# Changes to an antibody Fv against ferredoxin

The target is ferredoxin from Pseudomonadota: MIEVTFVTNDGKTVQAPENSNLLRVSLREQGGIPFKCGGGICGTCRCRIEEGQEHTDPVKKKEKNHLSEEDIEQGYRLACQTFLLGNVKVAWG

The starting Fv, with its heavy (HC) and light (LC) chains each numbered sequentially: VH: QVQLVQSGAEVKKPGASVKVSCKASGYVFYNFEMNWVRQAPGQGLEWMGEIKSYNGNTYYDEKFQGRVTMTRDTSISTAYMELSRLRSDDTAVYYCARSSAYNETIIKYWGQGTTVTVSS VL: DIQMTQSPSFLSASVGDRVTITCRASQSDEESVAWYQQKPEKAPKRLIYKASTLASGVPSRFSGSGSGTEFTLTISSLQPEDFATYYCQQGDDNSRTFGQGTKLEIK

Co-folded model of the target and the binder:
């Protein structure tokens, strides 16, 4: 089990299995990450990994259609494309 | 702003090894590849290899296979390049260089360079 | 291995001239082509990426063009500060290959 903290949702902290999808954890646990498509097409699930970058999978090509190079430099991901290998803290908006 | 700050100049004898460090700041180190490029005096740029920060996987140019080792420490955002069995023709400036996010085959940022002099 | 053949090796020109540097790549991939400027005792600086996209902060007198395996860097009106060595670069999964360089001397 890994720990996910939704900083923008008053630090709400939940547990999830390893290799969980970040957006799906947010939906299941009412984490509050915004979304529209869930498939990496619209970019609505943009969030920043504030802690635990080393606990996520690499940034995907689909994400680069919606994240600038500066966004990626500063730790932004699309939650729908992000898989969790360990504890993370995420913020958005 | 993105910065790559390399360790200082080195003077080595033939047969020795050198390890150059490259401390990154201003971006999420985990998300980018680091390249190492050298330049002998009066010569062009020569790519040595790369390391993927997120998993530590390396690929070395054939010319340096067996002599070069690239590592990184993500906890301090630092990449390293070690070149062993130095020869006088390894005298060069060694650069670390970060790939672009949109296309990892394109270098965007360069360190200041580390001069390594190999002489008897 | 990717091969990059850059020409000319040396170029002498006057302020205000238009200069063109050519690079022939062994692979046809515009997305992985870039141009760099290097002034004496300085690290290289990216000028152009994606073969023709101007990097941020680079003067508009610099432009890149080309497709297939032939690429060019053009300086439309040479300035004194453009005295430098220029390199093309192409990469793939297993290599980052630079051209031999073009040393631009201003008359």

All structures and outcomes here come from computed predictions, not from measurements.

Round 1. HC Tyr27 rests on the target's Glu73, while HC Val28 touches target Gln53, Glu73 and Gln74 and shares a backbone hydrogen bond with Glu73. Does HC Y27F/V28W bind better or worse than the starting design? Worse, by prediction. The variant has no reliable pose. Tryptophan may be too bulky for the valine's place, but the lost tyrosine hydroxyl could also matter.

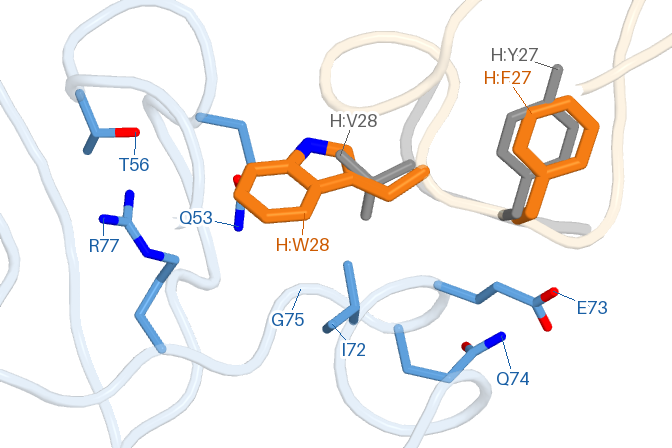
HC Y27F/V28W laid onto the earlier pose near target Gln53, Glu73 and Gln74, with old side chains gray, new ones orange and target residues blue. Here and below, any dashes link polar atoms that lie close in one sampled model; a bond that most other predictions lack is treated as absent in the text.

Round 2. HC Phe32 lies against target Ile72 and Glu73, and HC Tyr109 only grazes that glutamate. If HC F32T/Y109S were built, would it beat the current lead? Probably not; it is expected to fall short. No convincing complex emerges. Losing the ring that covers target Ile72 is a plausible cause, though the two changes cannot be separated.

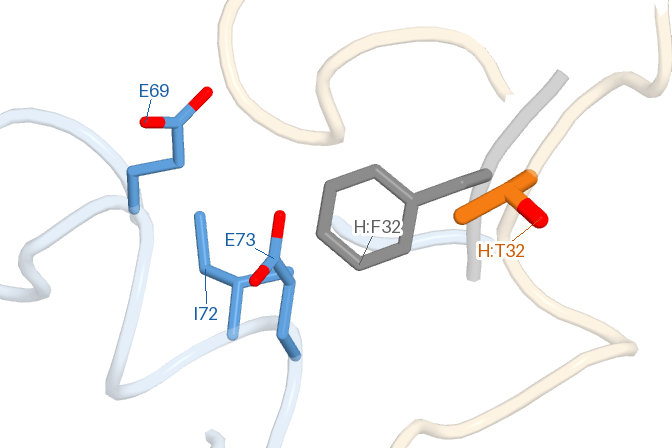
HC F32T beside target Glu69, Ile72 and Glu73.

Round 3. HC V28E puts an acid where valine meets target Gln53, Glu73 and Gln74. Compared with the current lead, has binding improved? No, predicted binding declines sharply. The Fv cannot be placed with confidence. A carboxylate probably suits this spot poorly, since it replaces a compact nonpolar group and brings negative charge toward target Glu73.

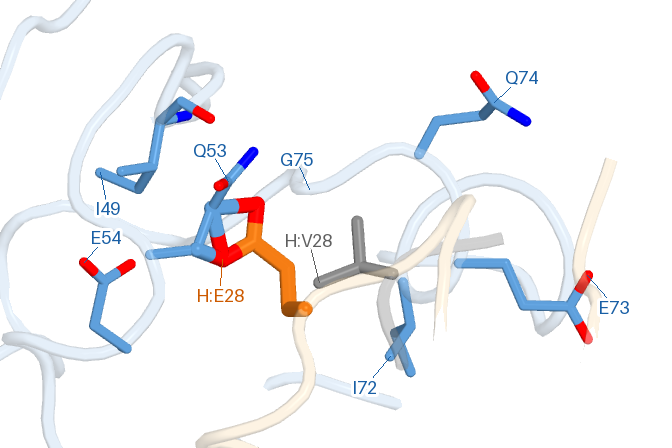
HC V28E among target Gln53, Glu54, Glu73 and Gln74.

Round 4. HC Tyr102, in CDR-H3, just brushes target Lys64 and Glu69. Is HC Y102D worth pursuing? Yes, it is predicted to bind better, and it becomes the current lead. The aspartate sits near the like charge of target Glu69, which gains packing from HC Phe32 and loses a hydrogen bond from HC Ser100. These contacts do not readily explain the gain.

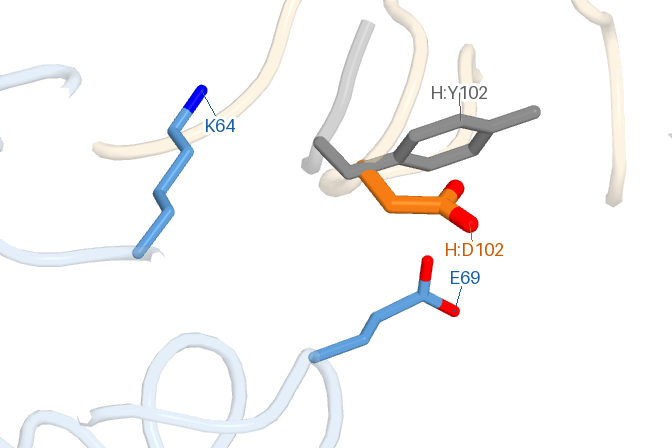
HC Y102D near target Lys64 and Glu69.

Round 5. HC Asn31 touches target Val59 and Ile72 and hydrogen-bonds to the latter's backbone, while HC Ser100 hardly reaches target Glu69. Does HC N31Y/S100A leave affinity intact? No, predicted affinity drops steeply. There is no dependable pose to inspect, and this round alone cannot tell us which change is responsible.

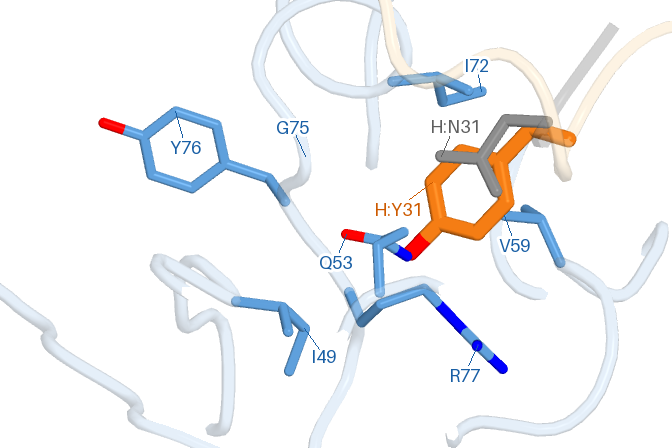
HC N31Y laid onto the earlier pose, near target Val59, Ile72 and Arg77.

Round 6. Now take HC N31Y alone, replacing the same asparagine against target Val59 and Ile72. Is binding better or worse than in the current lead? Better, as computed, and the change is carried forward. The tyrosine still touches both residues, reaches target Arg77 and hydrogen-bonds to target Thr56. A ring with a polar tip seems suited to this partly nonpolar patch. The comparison also implicates HC S100A in round 5, at least alongside tyrosine, although the serine's faint contact does not show why.

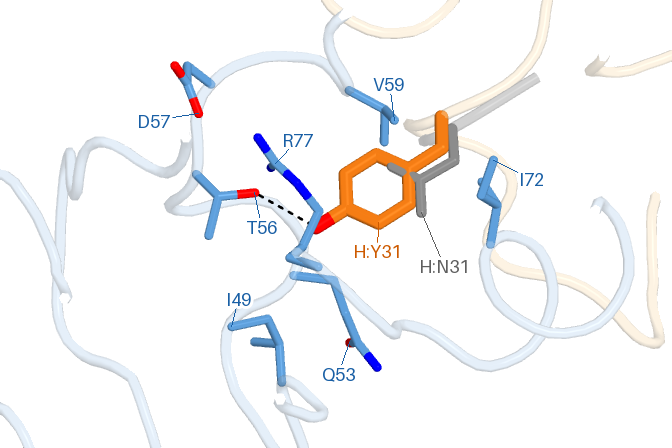
HC N31Y among target Thr56, Val59, Ile72 and Arg77.

Round 7. HC Y27D/Y31R puts charges in place of two CDR-H1 rings, the first on target Glu73 and the second on target Thr56, Val59, Ile72 and Arg77. Would this variant, once built, outdo the current lead? Probably not; it is predicted to fall far short. Its pose is unresolved. Each new residue could face a like charge, aspartate at target Glu73 and arginine at target Arg77, so either might be at fault.

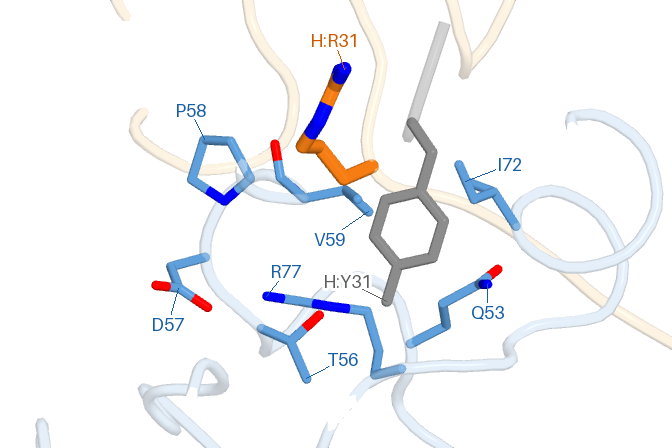
HC Y31R near target Thr56, Val59, Ile72 and Arg77.

Round 8. HC Glu33 has no lasting contact with the target, whereas HC Lys108 lies against target Glu69 in a salt bridge. Does HC E33T/K108R improve on the current lead? Yes, modelled binding improves, and both changes are kept. Arginine preserves the packing and the bridge, threonine makes no steady contact, and HC Glu104 loses a salt bridge to target Lys64. Arginine's broad charged group may pair better with the carboxylate, or removing an acid may help against an acidic surface. Neither change can claim the credit alone.

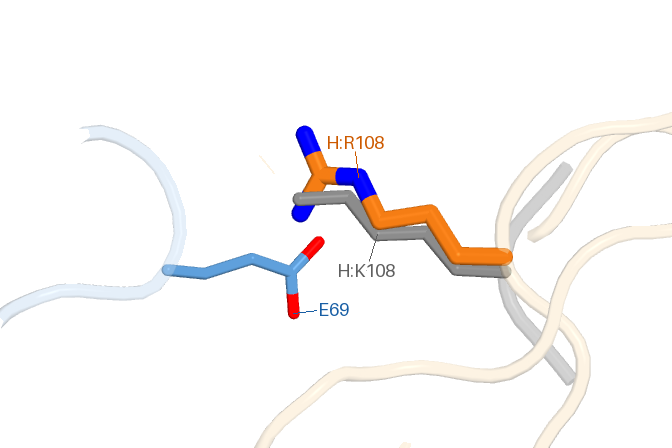
HC K108R beside target Glu69.

Round 9. HC Asp102 lies close to the acid of target Glu69, and HC D102E lengthens it by a carbon. Is that worth pursuing? Not for binding, which is predicted to be about the same, so aspartate stays. The like charges remain neighbours, and HC Phe32 picks up contact with target Glu69. The acid's length seems to matter little.

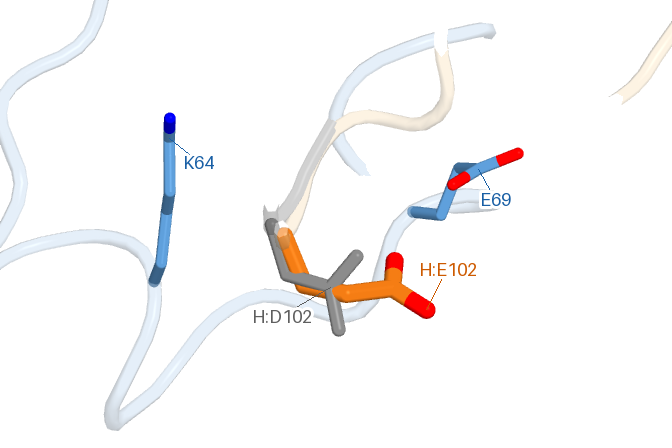
HC D102E near target Lys64 and Glu69.

Round 10. HC Y27N exchanges the ring lying on target Glu73 for a small amide. Does affinity survive intact? No, computed affinity falls a long way. No trustworthy pose is found. Because this change stands alone, we can infer that the tyrosine matters, perhaps by covering the glutamate's carbon chain or by supporting the shape of CDR-H1.

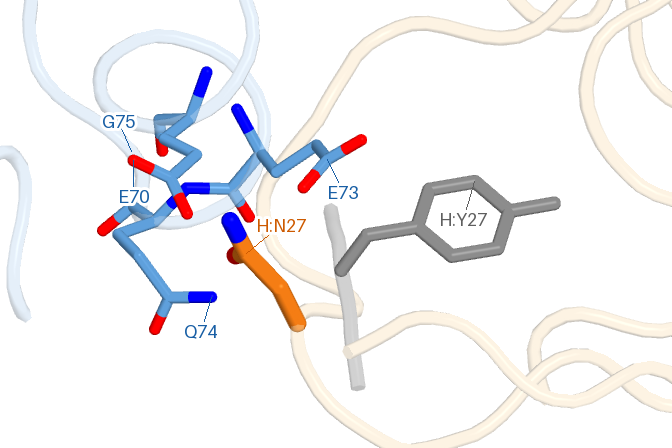
HC Y27N laid onto the earlier pose, near target Glu73 and Gln74.

Round 11. HC Tyr31 hydrogen-bonds to target Thr56 and spreads over target Val59, Ile72 and Arg77. Does HC Y31V leave binding better or worse? Far worse, the prediction says. The new contacts cannot be read with confidence. Valine has neither the ring's reach nor the hydrogen-bonding group that both tyrosine and asparagine offer, which suggests that nonpolar character alone is not enough.

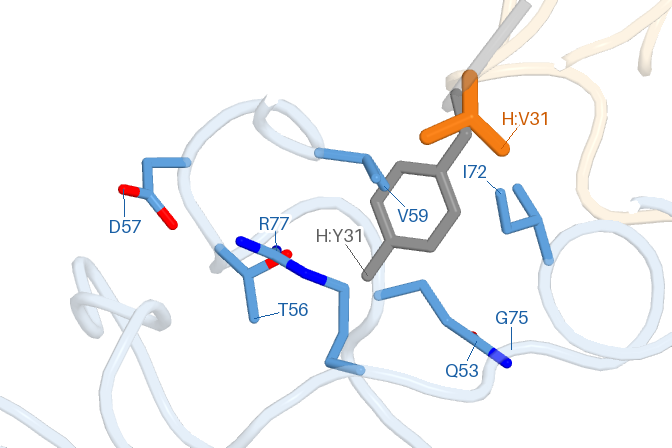
HC Y31V among target Thr56, Val59, Ile72 and Arg77.

Round 12. HC Ser100 makes only glancing contact with target Glu69. Supposing we built HC S100E, would it beat the current lead? Probably not; weaker binding is expected. The new acid lies near target Glu69, while HC Asp102 no longer does and HC Phe32 gains packing there. Repulsion may contribute, but the alanine in round 5 hints that this position also favors something particular to serine, perhaps its hydroxyl.

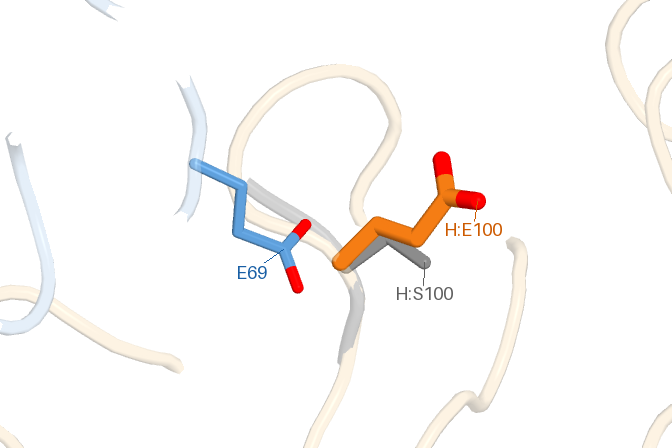
HC S100E beside target Glu69.

Round 13. HC Gly26 hydrogen-bonds through its backbone to target Gln74. Set against the current lead, does HC G26K improve binding? No, predicted binding is on a par, and glycine stays. Lysine only skims target Gln74, without the hydrogen bond, and HC Phe32 gains contact with target Glu69. That bond appears dispensable, or its loss is offset.

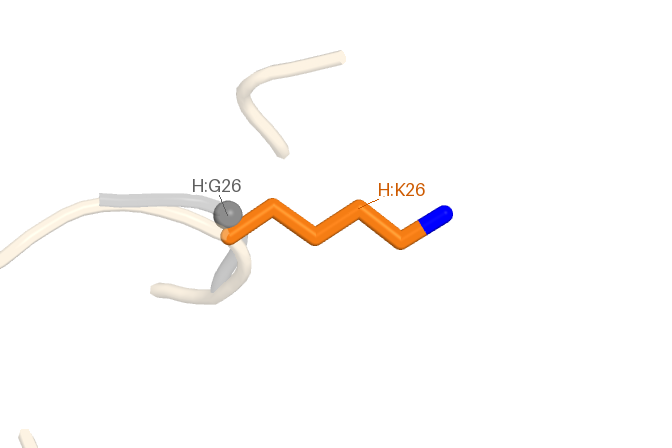
HC G26K, with no target residue close enough to be drawn.

Round 14. HC Arg98 forms salt bridges with target Glu69 and Glu73 and also leans on the latter. Is HC R98M a change to pursue? No, it is modelled to bind worse. Methionine keeps the packing but forms neither bridge, and HC Ala101 loses its backbone hydrogen bond to target Glu69. New contacts arise from HC Ser100, HC Ala101 and HC Arg108 to target Glu69, Ile72 and Glu73, respectively. They apparently cannot replace a positive charge between two acids.

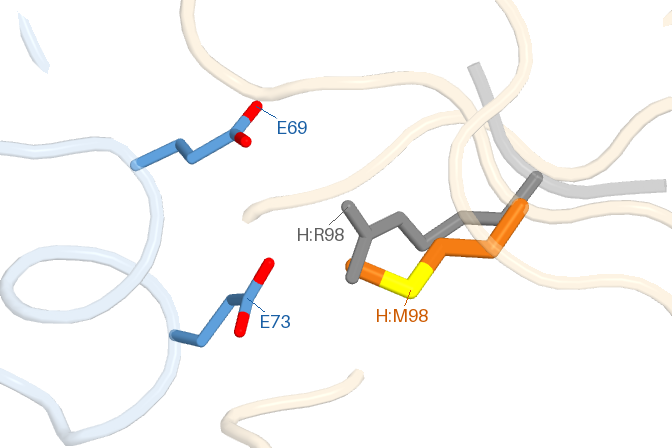
HC R98M beside target Glu69 and Glu73.

Round 15. LC Val33, in CDR-L1, has no persistent contact with the target. Does LC V33F leave affinity intact? Yes, predicted affinity is essentially unchanged, and the current lead stands. Phenylalanine does not engage the target either, which is probably why its extra bulk makes little difference.

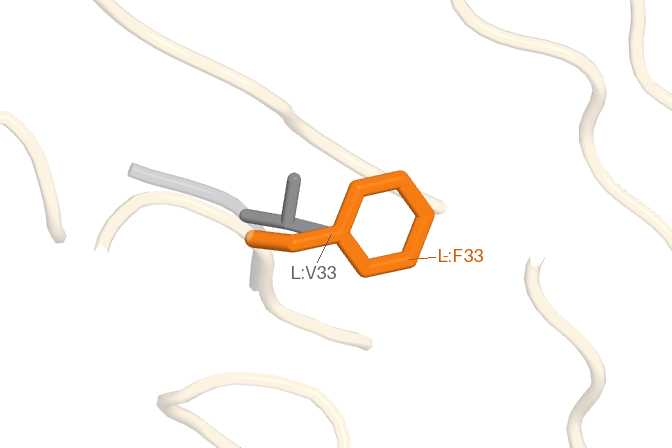
LC V33F, with no target residue near enough to be shown.

Round 16. HC Val28 touches target Gln53 and pairs its backbone with that of target Glu73, while HC Arg108 bridges to target Glu69. Is HC V28T/R108P better or worse than the current lead? Far worse, by computation. No settled pose results. Proline removes a positive charge and may distort CDR-H3, while threonine makes a nonpolar side chain polar; either could contribute.

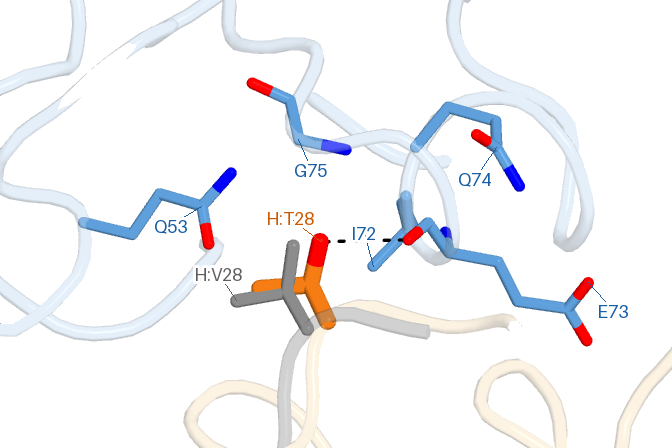
HC V28T near target Gln53, Glu73 and Gln74.

Round 17. HC V28N/Y54R alters the same valine, by target Gln53 and Glu73, along with the CDR-H2 tyrosine resting on target Pro58. If made, would it surpass the current lead? Probably not; it is expected to fall far short. The pose shifts, with asparagine hydrogen-bonding to target Glu54 and arginine scarcely reaching that residue. Despite some new contacts elsewhere, HC Tyr27 leaves target Glu73, and HC Tyr30 loses its hold on target Gln53 and Thr56. Displacing CDR-H1 may be the cost, but we cannot assign it to one change.

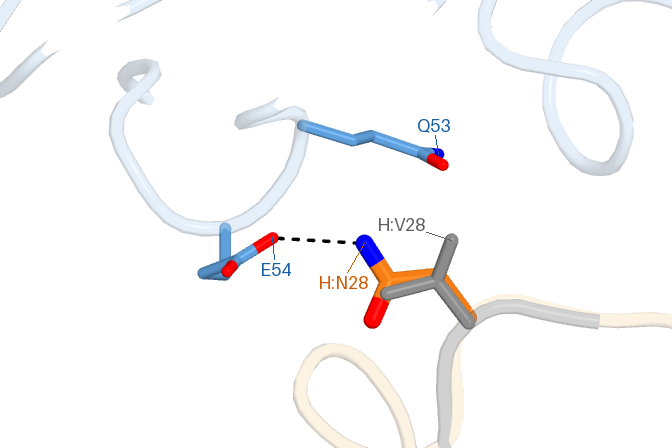
HC V28N near target Gln53 and Glu54, with the old binder laid onto the new pose.

Round 18. HC Tyr31 engages target Thr56, Val59, Ile72 and Arg77, and HC Tyr54 covers target Pro58. Does HC Y31H/Y54L improve binding over the current lead? No, predicted binding declines. Leucine stays on target Pro58, while histidine bonds to the backbone of target Thr56 and lies against target Asp57 and Pro58. The pose moves, and target Glu73 loses both its packing with HC Tyr27 and its backbone bond to HC Val28. The smaller histidine may be unable to span the tyrosine's patch, although leucine could share the blame.

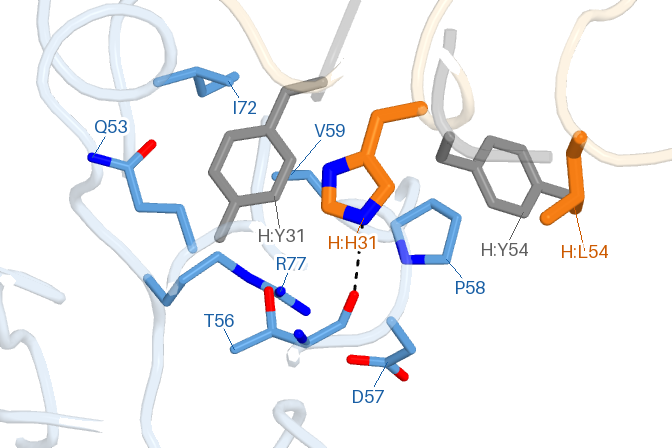
HC Y31H/Y54L among target Thr56, Asp57, Pro58 and Val59.

The best design overall is the one from round 8, carrying HC N31Y/E33T/Y102D/K108R. It is predicted to bind far better than the starting design, and its interface is modelled with moderate confidence.

Its sequence: VH: QVQLVQSGAEVKKPGASVKVSCKASGYVFYYFTMNWVRQAPGQGLEWMGEIKSYNGNTYYDEKFQGRVTMTRDTSISTAYMELSRLRSDDTAVYYCARSSADNETIIRYWGQGTTVTVSS VL: DIQMTQSPSFLSASVGDRVTITCRASQSDEESVAWYQQKPEKAPKRLIYKASTLASGVPSRFSGSGSGTEFTLTISSLQPEDFATYYCQQGDDNSRTFGQGTKLEIK

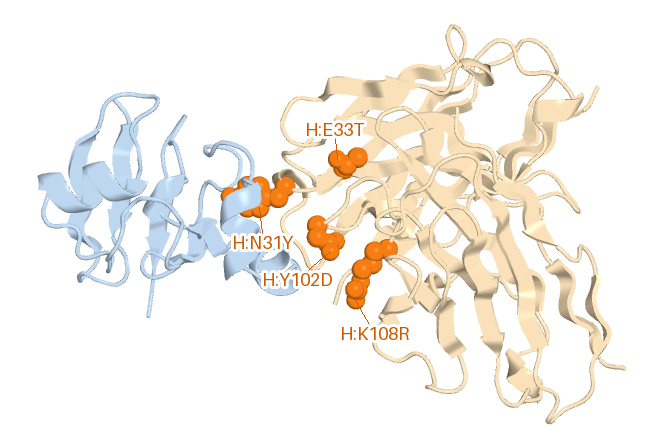
The whole final complex, with the target pale blue, the binder pale orange and the side chains that differ from the start as orange spheres.

So what does this ferredoxin want from a binder? The predictions favor a heavy-chain interface in two parts. In the first, CDR-H1 supplies shape and hydrogen bonds: tyrosine at HC 31 to span target Thr56, Val59, Ile72 and Arg77, tyrosine at HC 27 against target Glu73, and a compact valine at HC 28 whose backbone pairs with that same glutamate. HC Tyr30, HC Phe32 and, from CDR-H2, HC Tyr54 add aromatic packing, though none is tested alone.

In the second, CDR-H3 supplies positive charge, with HC Arg98 bridging target Glu69 and Glu73 and a basic residue at HC 108 also meeting Glu69. The backbone of HC Ala101 adds hydrogen bonds to target Lys64 and Glu69. The predictions favor serine at HC 100, the pair of HC Thr33 and HC Arg108, and, for reasons the contacts leave unclear, an acid at HC 102.

They disfavor acids at HC 28 and HC 100, small replacements for the tyrosines at HC 27 and HC 31, and loss of the charge at HC 98. HC 26 and LC 33 each tolerate the one change tried, with no predicted gain.